User: The target is an antitermination protein from Moraxellaceae, possibly one domain of it. The binder is a 63-residue minibinder.
Target sequence: MGTDKRLHVLQVVNWKRFSAADWVIQYGVWLNTPTYGQAGAGGGDSSPLAVMIDKADTKKVRQATPIRPDLQINDIEARAVSKVLQEMLARIDLDESRCAWYLILRYEHEWTDKALSIMEQCTIPAARKKQKKALEYFKKRTGCL
Starting binder sequence: SLKEILSKLSNKERIKLAIIFYKLWEEAAKAYNKNKDDEDIKEIVEDLRDILSIIFKAVKIDQ
How does this starting design sit on the target?

Advisor: It lays two helices and a C-terminal tail against a mostly helical site. In binder helix 2, Y22 packs on target W101, M119 and E120 and hydrogen-bonds to E120. W25 packs on target L94, S97, R98 and W101, while E26 forms a salt bridge with target R98. K30 rests on target L94, and N33 hydrogen-bonds to the backbone of target I92. In helix 3, R49, L52 and F56 all reach target W101, and F56 continues to L105, H109, W111 and M119. The tail residues V59 and I61 pack on target W111. Everything here, poses and outcomes alike, comes from computation; no assay has tested any of it.

User: Start with the tail. Binder I61 packs on target W111. Would the I61->T variant bind the target less well than the baseline, which for now is the starting design?

Advisor: No, it is predicted to bind about as well. T61 still packs on target W111, and its side chain gains a hydrogen bond to the backbone of target E110. The new polar contact may offset the loss of greasy surface. The baseline stays as it is.

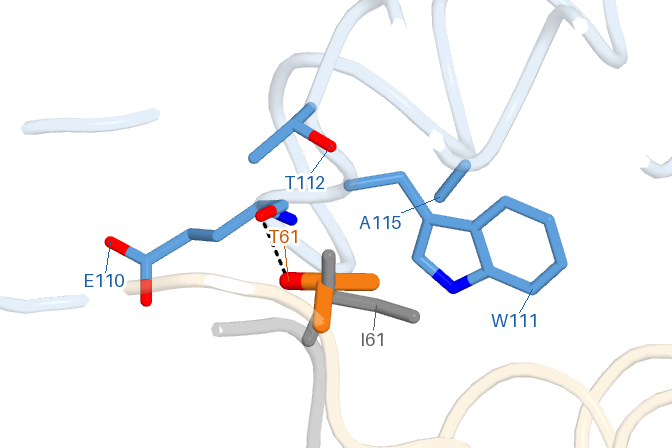
Close-up of I61->T, with the old side chain in gray, the new one in orange and target residues E110, W111, T112 and A115 in blue. The close-ups each come from a single predicted structure, whose polar contacts are dashed; a bond that most other predictions lack is treated as absent in the text.

User: Next is F56 in binder helix 3, which packs on target W101, L105, H109, W111 and M119. If F56->L went into the binder, would the complex be more or less stable?

Advisor: About equally stable, by prediction. L56 keeps all of those neighbors except M119, and its own backbone hydrogen-bonds to target H109. The pose shifts: V59 and I61 let go of target W111, while K23 gains a hydrogen bond to the backbone of target M119. Leucine is smaller but still hydrophobic, so gains and losses may roughly cancel. The baseline is unchanged.

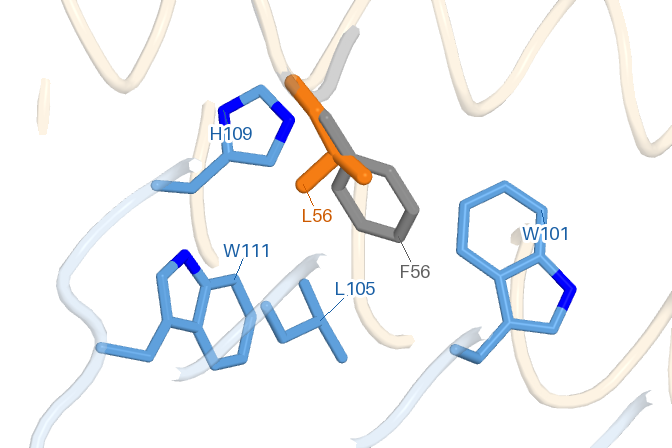
Close-up of F56->L, with the old binder laid onto the new pose and target residues W101, L105, H109 and W111 shown.

User: Now go larger at the same place, where F56 touches those five target residues. Is the F56->W variant better, worse, or the same as the baseline for binding the target?

Advisor: Worse, and by a wide margin in the predictions. The model no longer settles on a reliable placement for the binder, so there are no new contacts to interpret. Tryptophan's extra bulk may be too much for this spot, though that is only an inference. The mutation is dropped.

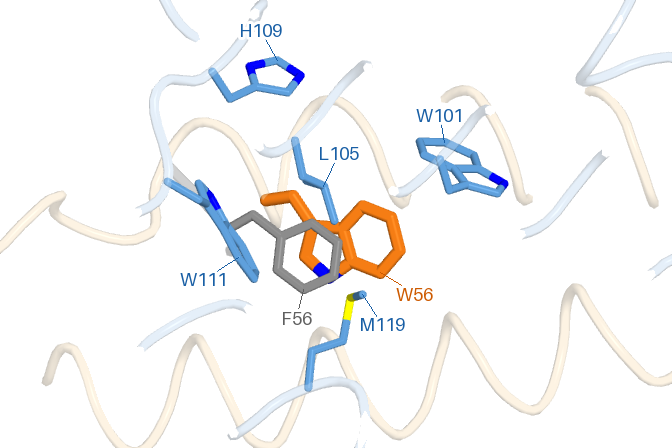
Close-up of F56->W among target residues W101, L105, H109, W111 and M119.

User: Move to E26 in binder helix 2, which holds target R98 through a salt bridge. Rate E26->W: helps, hurts, or neutral?

Advisor: Neutral, as predicted. W26 gives up the salt bridge but packs on target L94 and R98. Nearby, Y22 picks up a hydrogen bond to target R98, N33 packs on target L94, and K30 no longer sits close to R98's like charge. Hydrophobic contact seems able to stand in for the charge pair here. The baseline does not change.

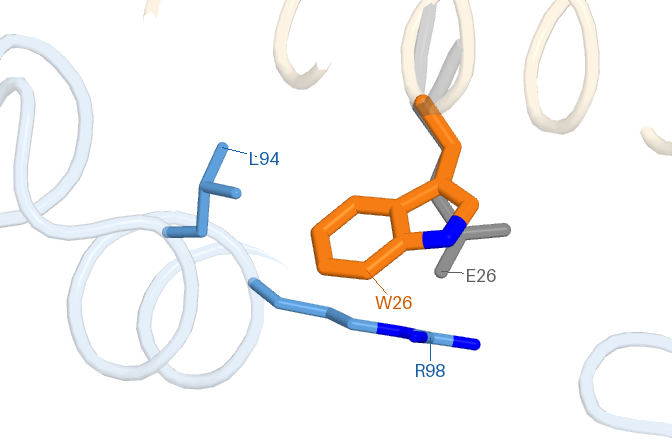
Close-up of E26->W, with the old binder laid onto the new pose beside target residues L94 and R98.

User: K36 lies in a binder loop and packs on target I92. Would the K36->P variant bind the target weaker than the baseline, or stronger?

Advisor: Stronger, most likely, according to the predictions. P36 packs on the same target I92, so the contacts don't explain the gain. Proline is more rigid than lysine and could steady the loop, but that is a guess. K36->P is carried forward, and the baseline is now the start plus this mutation.

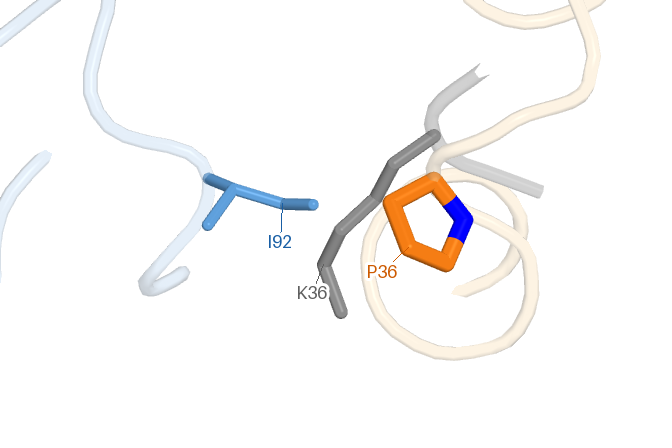
Close-up of K36->P next to target residue I92.

User: S53 in binder helix 3 only grazes target W101 and H109. I'm planning to introduce S53->L. What happens to binding?

Advisor: Binding is predicted to decrease. L53 does pack on target W101, so the candidate gains a contact and still loses ground. The likely reason is size: leucine is much bulkier than serine, and there may be little room for it. The baseline stays with K36->P.

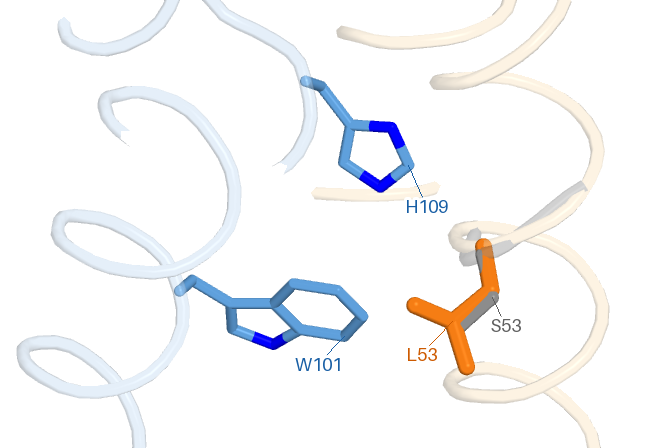
Close-up of S53->L near target residues W101 and H109.

User: N33 in binder helix 2 hydrogen-bonds through its side chain to the backbone of target I92. Would the N33->Y variant bind the target less well than the baseline?

Advisor: Yes, less well, by prediction. Y33 packs on target I92 and D93, but the hydrogen bond to the I92 backbone is gone. Added aromatic surface apparently doesn't make up for losing it. N33 stays.

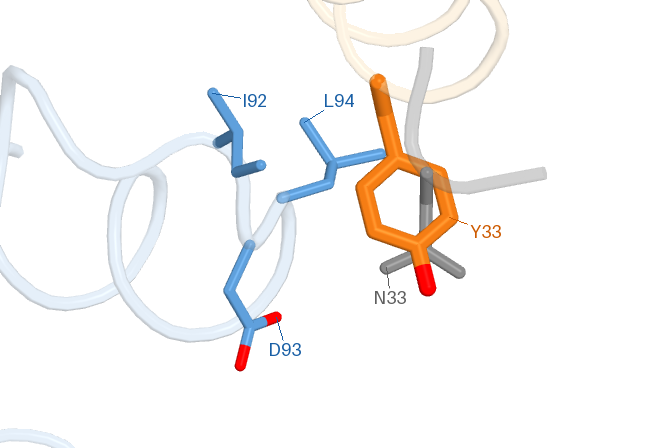
Close-up of N33->Y with target residues I92, D93 and L94.

User: Back to S53, still just brushing target W101 and H109. If S53->I went into the binder, would the complex with the target be more or less stable?

Advisor: Less stable, with a large predicted drop. I53 packs on target W101, yet the pose shifts and I61 loses its contact with target T112. As with leucine, a bulky side chain in place of serine seems poorly tolerated. The baseline keeps S53.

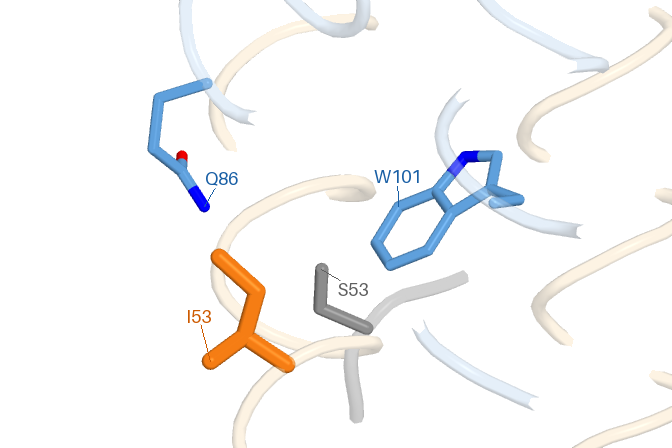
Close-up of S53->I with target residues Q86 and W101.

User: A29 in binder helix 2 hardly reaches target L94. Is the A29->V variant better, worse, or the same as the baseline for binding the target?

Advisor: Better, in the predictions. V29 packs on target I92 and L94, and this extra hydrophobic contact is a plausible source of the gain. It comes despite two changes nearby: P36 no longer packs on target I92, and E26 now sits close to the like charge of target E120. The baseline becomes K36->P + A29->V.

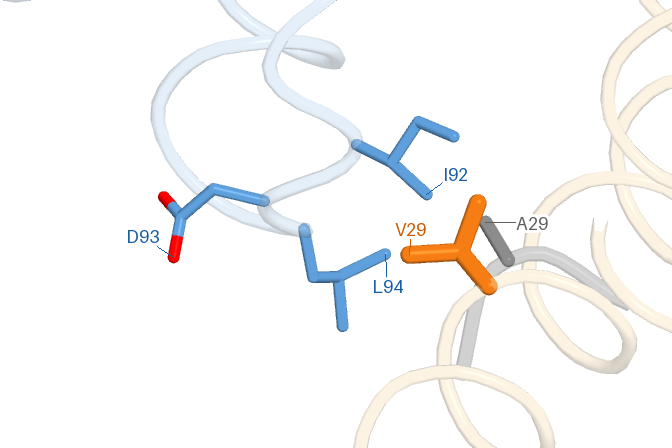
Close-up of A29->V against target residues I92, D93 and L94.

User: In that new baseline, E26 packs on target L94, keeps its salt bridge with target R98, and lies near the like-charged target E120. Rate E26->L: helps, hurts, or neutral?

Advisor: Helps, as predicted. L26 packs on target R98, and the salt bridge is gone. So is the crowding of two negative charges at target E120, which may be part of the gain. K30 also no longer sits close to target R98's like charge. The baseline is now K36->P + A29->V + E26->L.

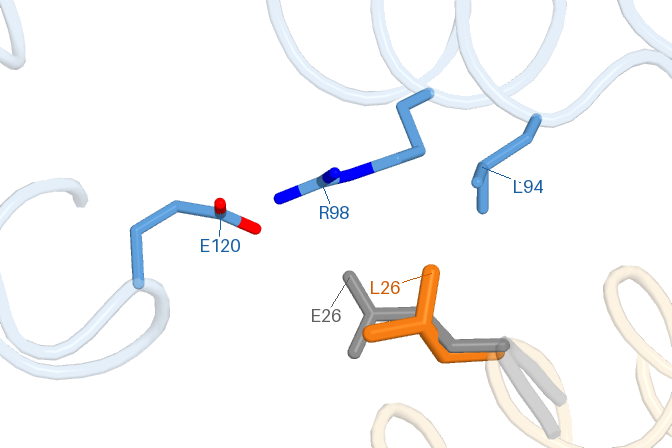
Close-up of E26->L with target residues L94, R98 and E120.

User: F56 still packs on target W101, L105, H109, W111 and M119. Would the F56->Y variant bind the target weaker than the baseline, or stronger?

Advisor: Weaker, most likely, and by a lot in the predictions. Y56 touches the same five target residues, so the contact list doesn't account for the fall. Tyrosine differs from phenylalanine only by a polar hydroxyl, which may be unwelcome in this largely hydrophobic setting. F56 remains.

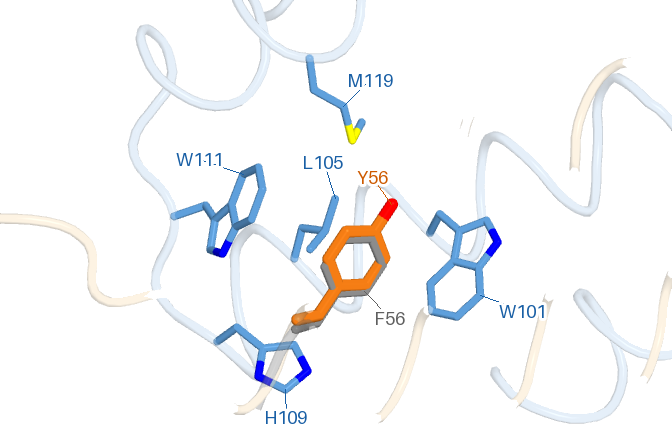
Close-up of F56->Y among target residues W101, L105, H109, W111 and M119.

User: V29 now packs on target I92, D93 and L94. I'm planning to introduce V29->H. What happens to binding?

Advisor: Binding is predicted to decrease. H29 hydrogen-bonds to the backbone of target R91 and I92 and still packs on I92 and L94. Elsewhere, though, N33 loses its hydrogen bond to the backbone of target L94, and K42 and V45 come off target I92. Y22, W25 and P36 each gain a contact, but evidently not enough to compensate. A polar side chain seems to suit this position less than valine. The baseline holds.

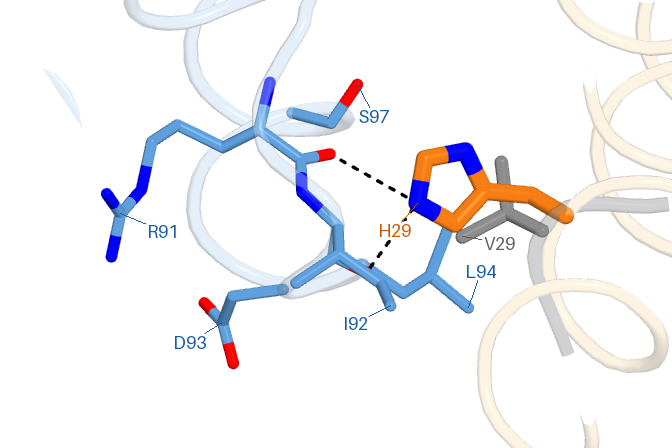
Close-up of V29->H with target residues R91, I92, D93, L94 and S97.

User: K30 in binder helix 2 packs on target L94. Would the K30->E variant bind the target less well than the baseline?

Advisor: Yes, far less well, by prediction. E30 still packs on target L94, and Y22 even gains a hydrogen bond to target R98. However, N33 loses its hydrogen bond to the backbone of target L94. That loss and the reversed charge may both matter, but the contacts don't show why the drop is so large. K30 stays.

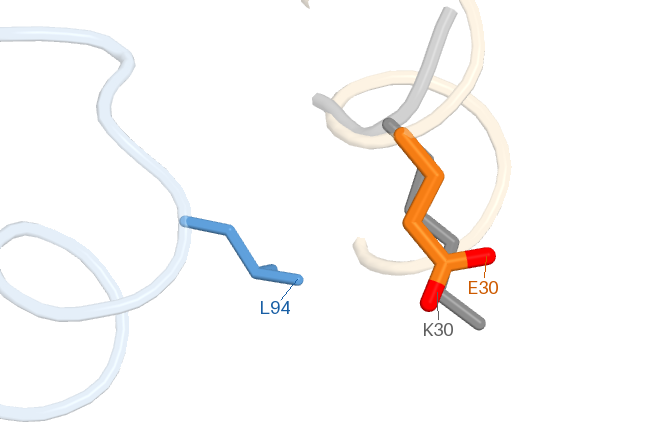
Close-up of K30->E beside target residue L94.

User: N33 in this baseline hydrogen-bonds to the backbone of both target I92 and target L94. If N33->E went into the binder, would the complex be more or less stable?

Advisor: Less stable, by a large predicted margin. E33 keeps a hydrogen bond to the backbone of target L94 and packs on that residue, but loses the one to I92. It also puts a negative charge close to target D93, and that repulsion probably counts against it. The baseline is unchanged.

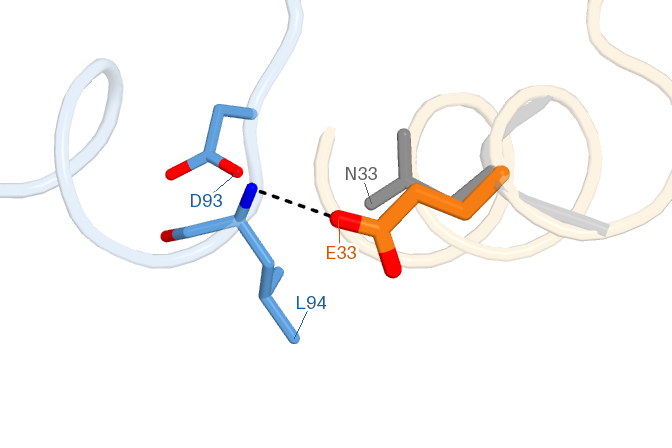
Close-up of N33->E, with the old binder laid onto the new pose near target residues D93 and L94.

User: L52 in binder helix 3 packs on target W101. Is the L52->N variant better, worse, or the same as the baseline for binding the target?

Advisor: Worse, and the predicted loss is large. N52 still packs on target W101, so the contact survives in name. Asparagine is polar, though, and probably a poor partner for a big aromatic ring compared with leucine. L52 is kept.

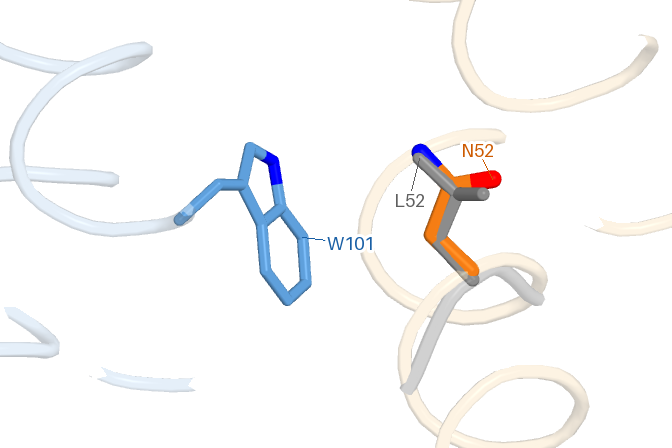
Close-up of L52->N against target residue W101.

User: F56->L came out even on the starting design. In the current baseline, F56 has the same five target neighbors: W101, L105, H109, W111 and M119. Rate F56->L here: helps, hurts, or neutral?

Advisor: Hurts, and badly, in the predictions. L56 again misses target M119, and the pose shifts. K57 comes off target H109, and V59 and I61 come off target W111; K60 gains a hydrogen bond to target N32. Leucine's smaller side chain may fill the site less well, but the contacts don't settle why the cost is so much greater on this baseline. F56 stays.

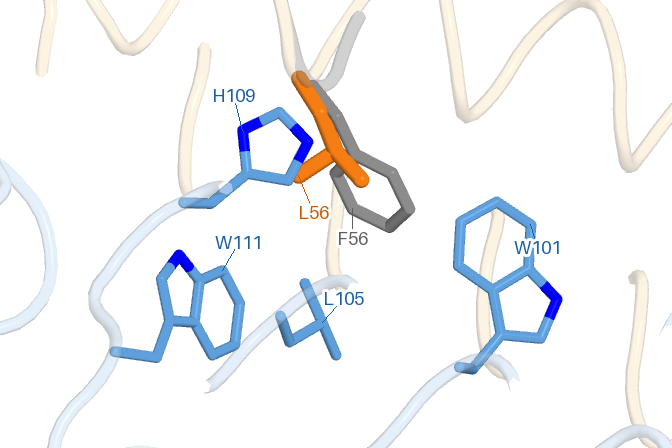
Close-up of F56->L in the current baseline, with the old binder laid onto the new pose and target residues W101, L105, H109 and W111 shown.

User: N33 again, with its side-chain hydrogen bonds to the backbone of target I92 and L94. Would the N33->D variant bind the target weaker than the baseline, or stronger?

Advisor: Weaker, most likely, with a large predicted drop. D33 makes no steady contact with the target at all. Aspartate is close to asparagine in size but negatively charged, and target D93 is nearby, so repulsion is a reasonable suspect. The baseline keeps N33.

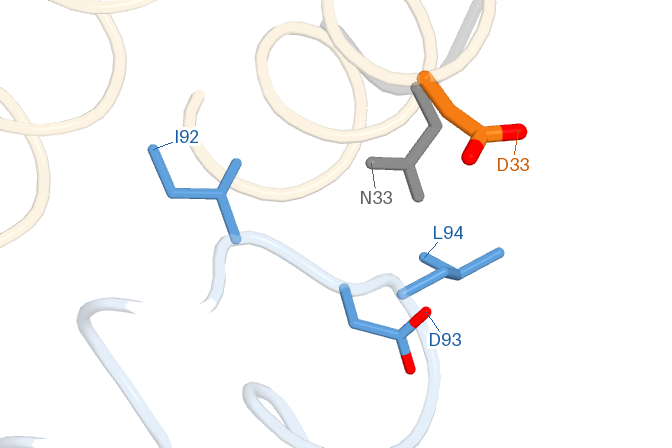
Close-up of N33->D with target residues I92, D93 and L94.

User: L26 packs on target R98. I'm planning to introduce L26->Q. What happens to binding?

Advisor: Binding is predicted to decrease. Q26 packs on target L94 and hydrogen-bonds to target R98, but N33 loses its hydrogen bond to the backbone of target L94. Swapping a hydrophobic side chain for a polar one seems a poor trade here, even with a new hydrogen bond to show for it. L26 remains.

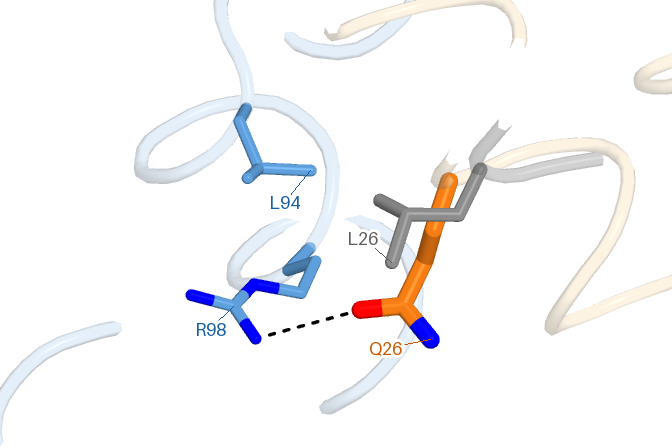
Close-up of L26->Q beside target residues L94 and R98.

User: Y22 in binder helix 2 packs on target W101, M119 and E120 and hydrogen-bonds to E120. Would the Y22->L variant bind the target less well than the baseline?

Advisor: Yes, far less well, by prediction. The model finds no placement it can trust, so no new contacts can be read. Leucine has neither the aromatic ring nor the hydroxyl of tyrosine, and one or both may be needed. The baseline keeps Y22.

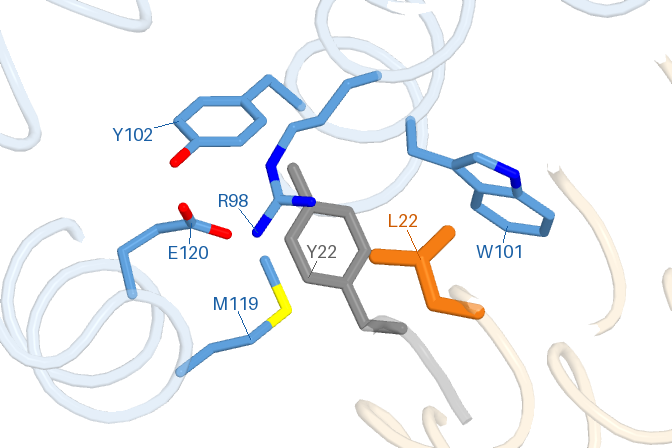
Close-up of Y22->L with target residues R98, W101, Y102, M119 and E120.

User: Which design is best overall, and what does this target want from a binder?

Advisor: The best is the start plus K36->P + A29->V + E26->L, predicted to bind far better than the starting design. Each mutation brought a predicted gain when it was added.
Final binder sequence: SLKEILSKLSNKERIKLAIIFYKLWLEAVKAYNKNPDDEDIKEIVEDLRDILSIIFKAVKIDQ

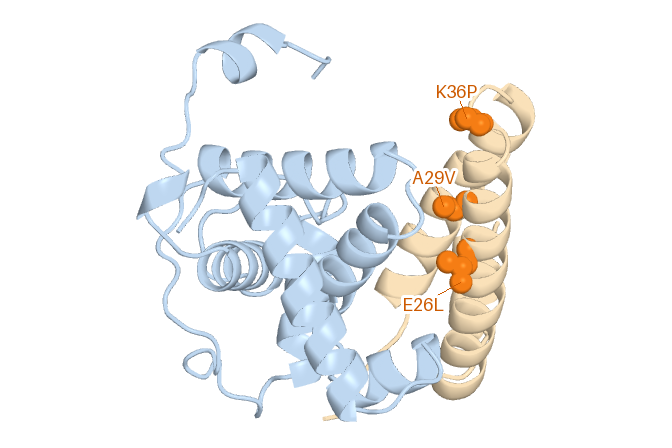
The whole final complex, with the target in pale blue, the binder in pale orange and the side chains that differ from the start as orange spheres.

The predictions favor an aromatic anchor at each end of the contact with target W101. Y22 is best left as tyrosine, since leucine there loses the pose. F56 is best left as phenylalanine: tryptophan and tyrosine both cost heavily, and leucine is tolerated only on the starting design. Between them, L52 should stay hydrophobic, and S53 should stay small, because leucine and isoleucine both hurt even while touching W101.

Around target I92, D93 and L94, the predictions favor asparagine at 33, whose side chain bonds to the target's backbone. Tyrosine, glutamate and aspartate all do worse, and the two acids do worst, probably because target D93 is close. Valine at 29 beats both alanine and histidine. K30 should not become acidic.

At 26, leucine beats glutamate and glutamine on the later baselines, while tryptophan only matches glutamate on the starting design. A salt bridge to target R98 is therefore not essential. Proline at 36 is favored for reasons the contacts don't reveal, and position 61 accepts isoleucine or threonine, at least on the starting design.

The broader caution is that a new contact is not a gain in itself. Several candidates add a hydrogen bond or more packing and are still predicted to bind less well, so a mutation has to be judged by what it displaces too.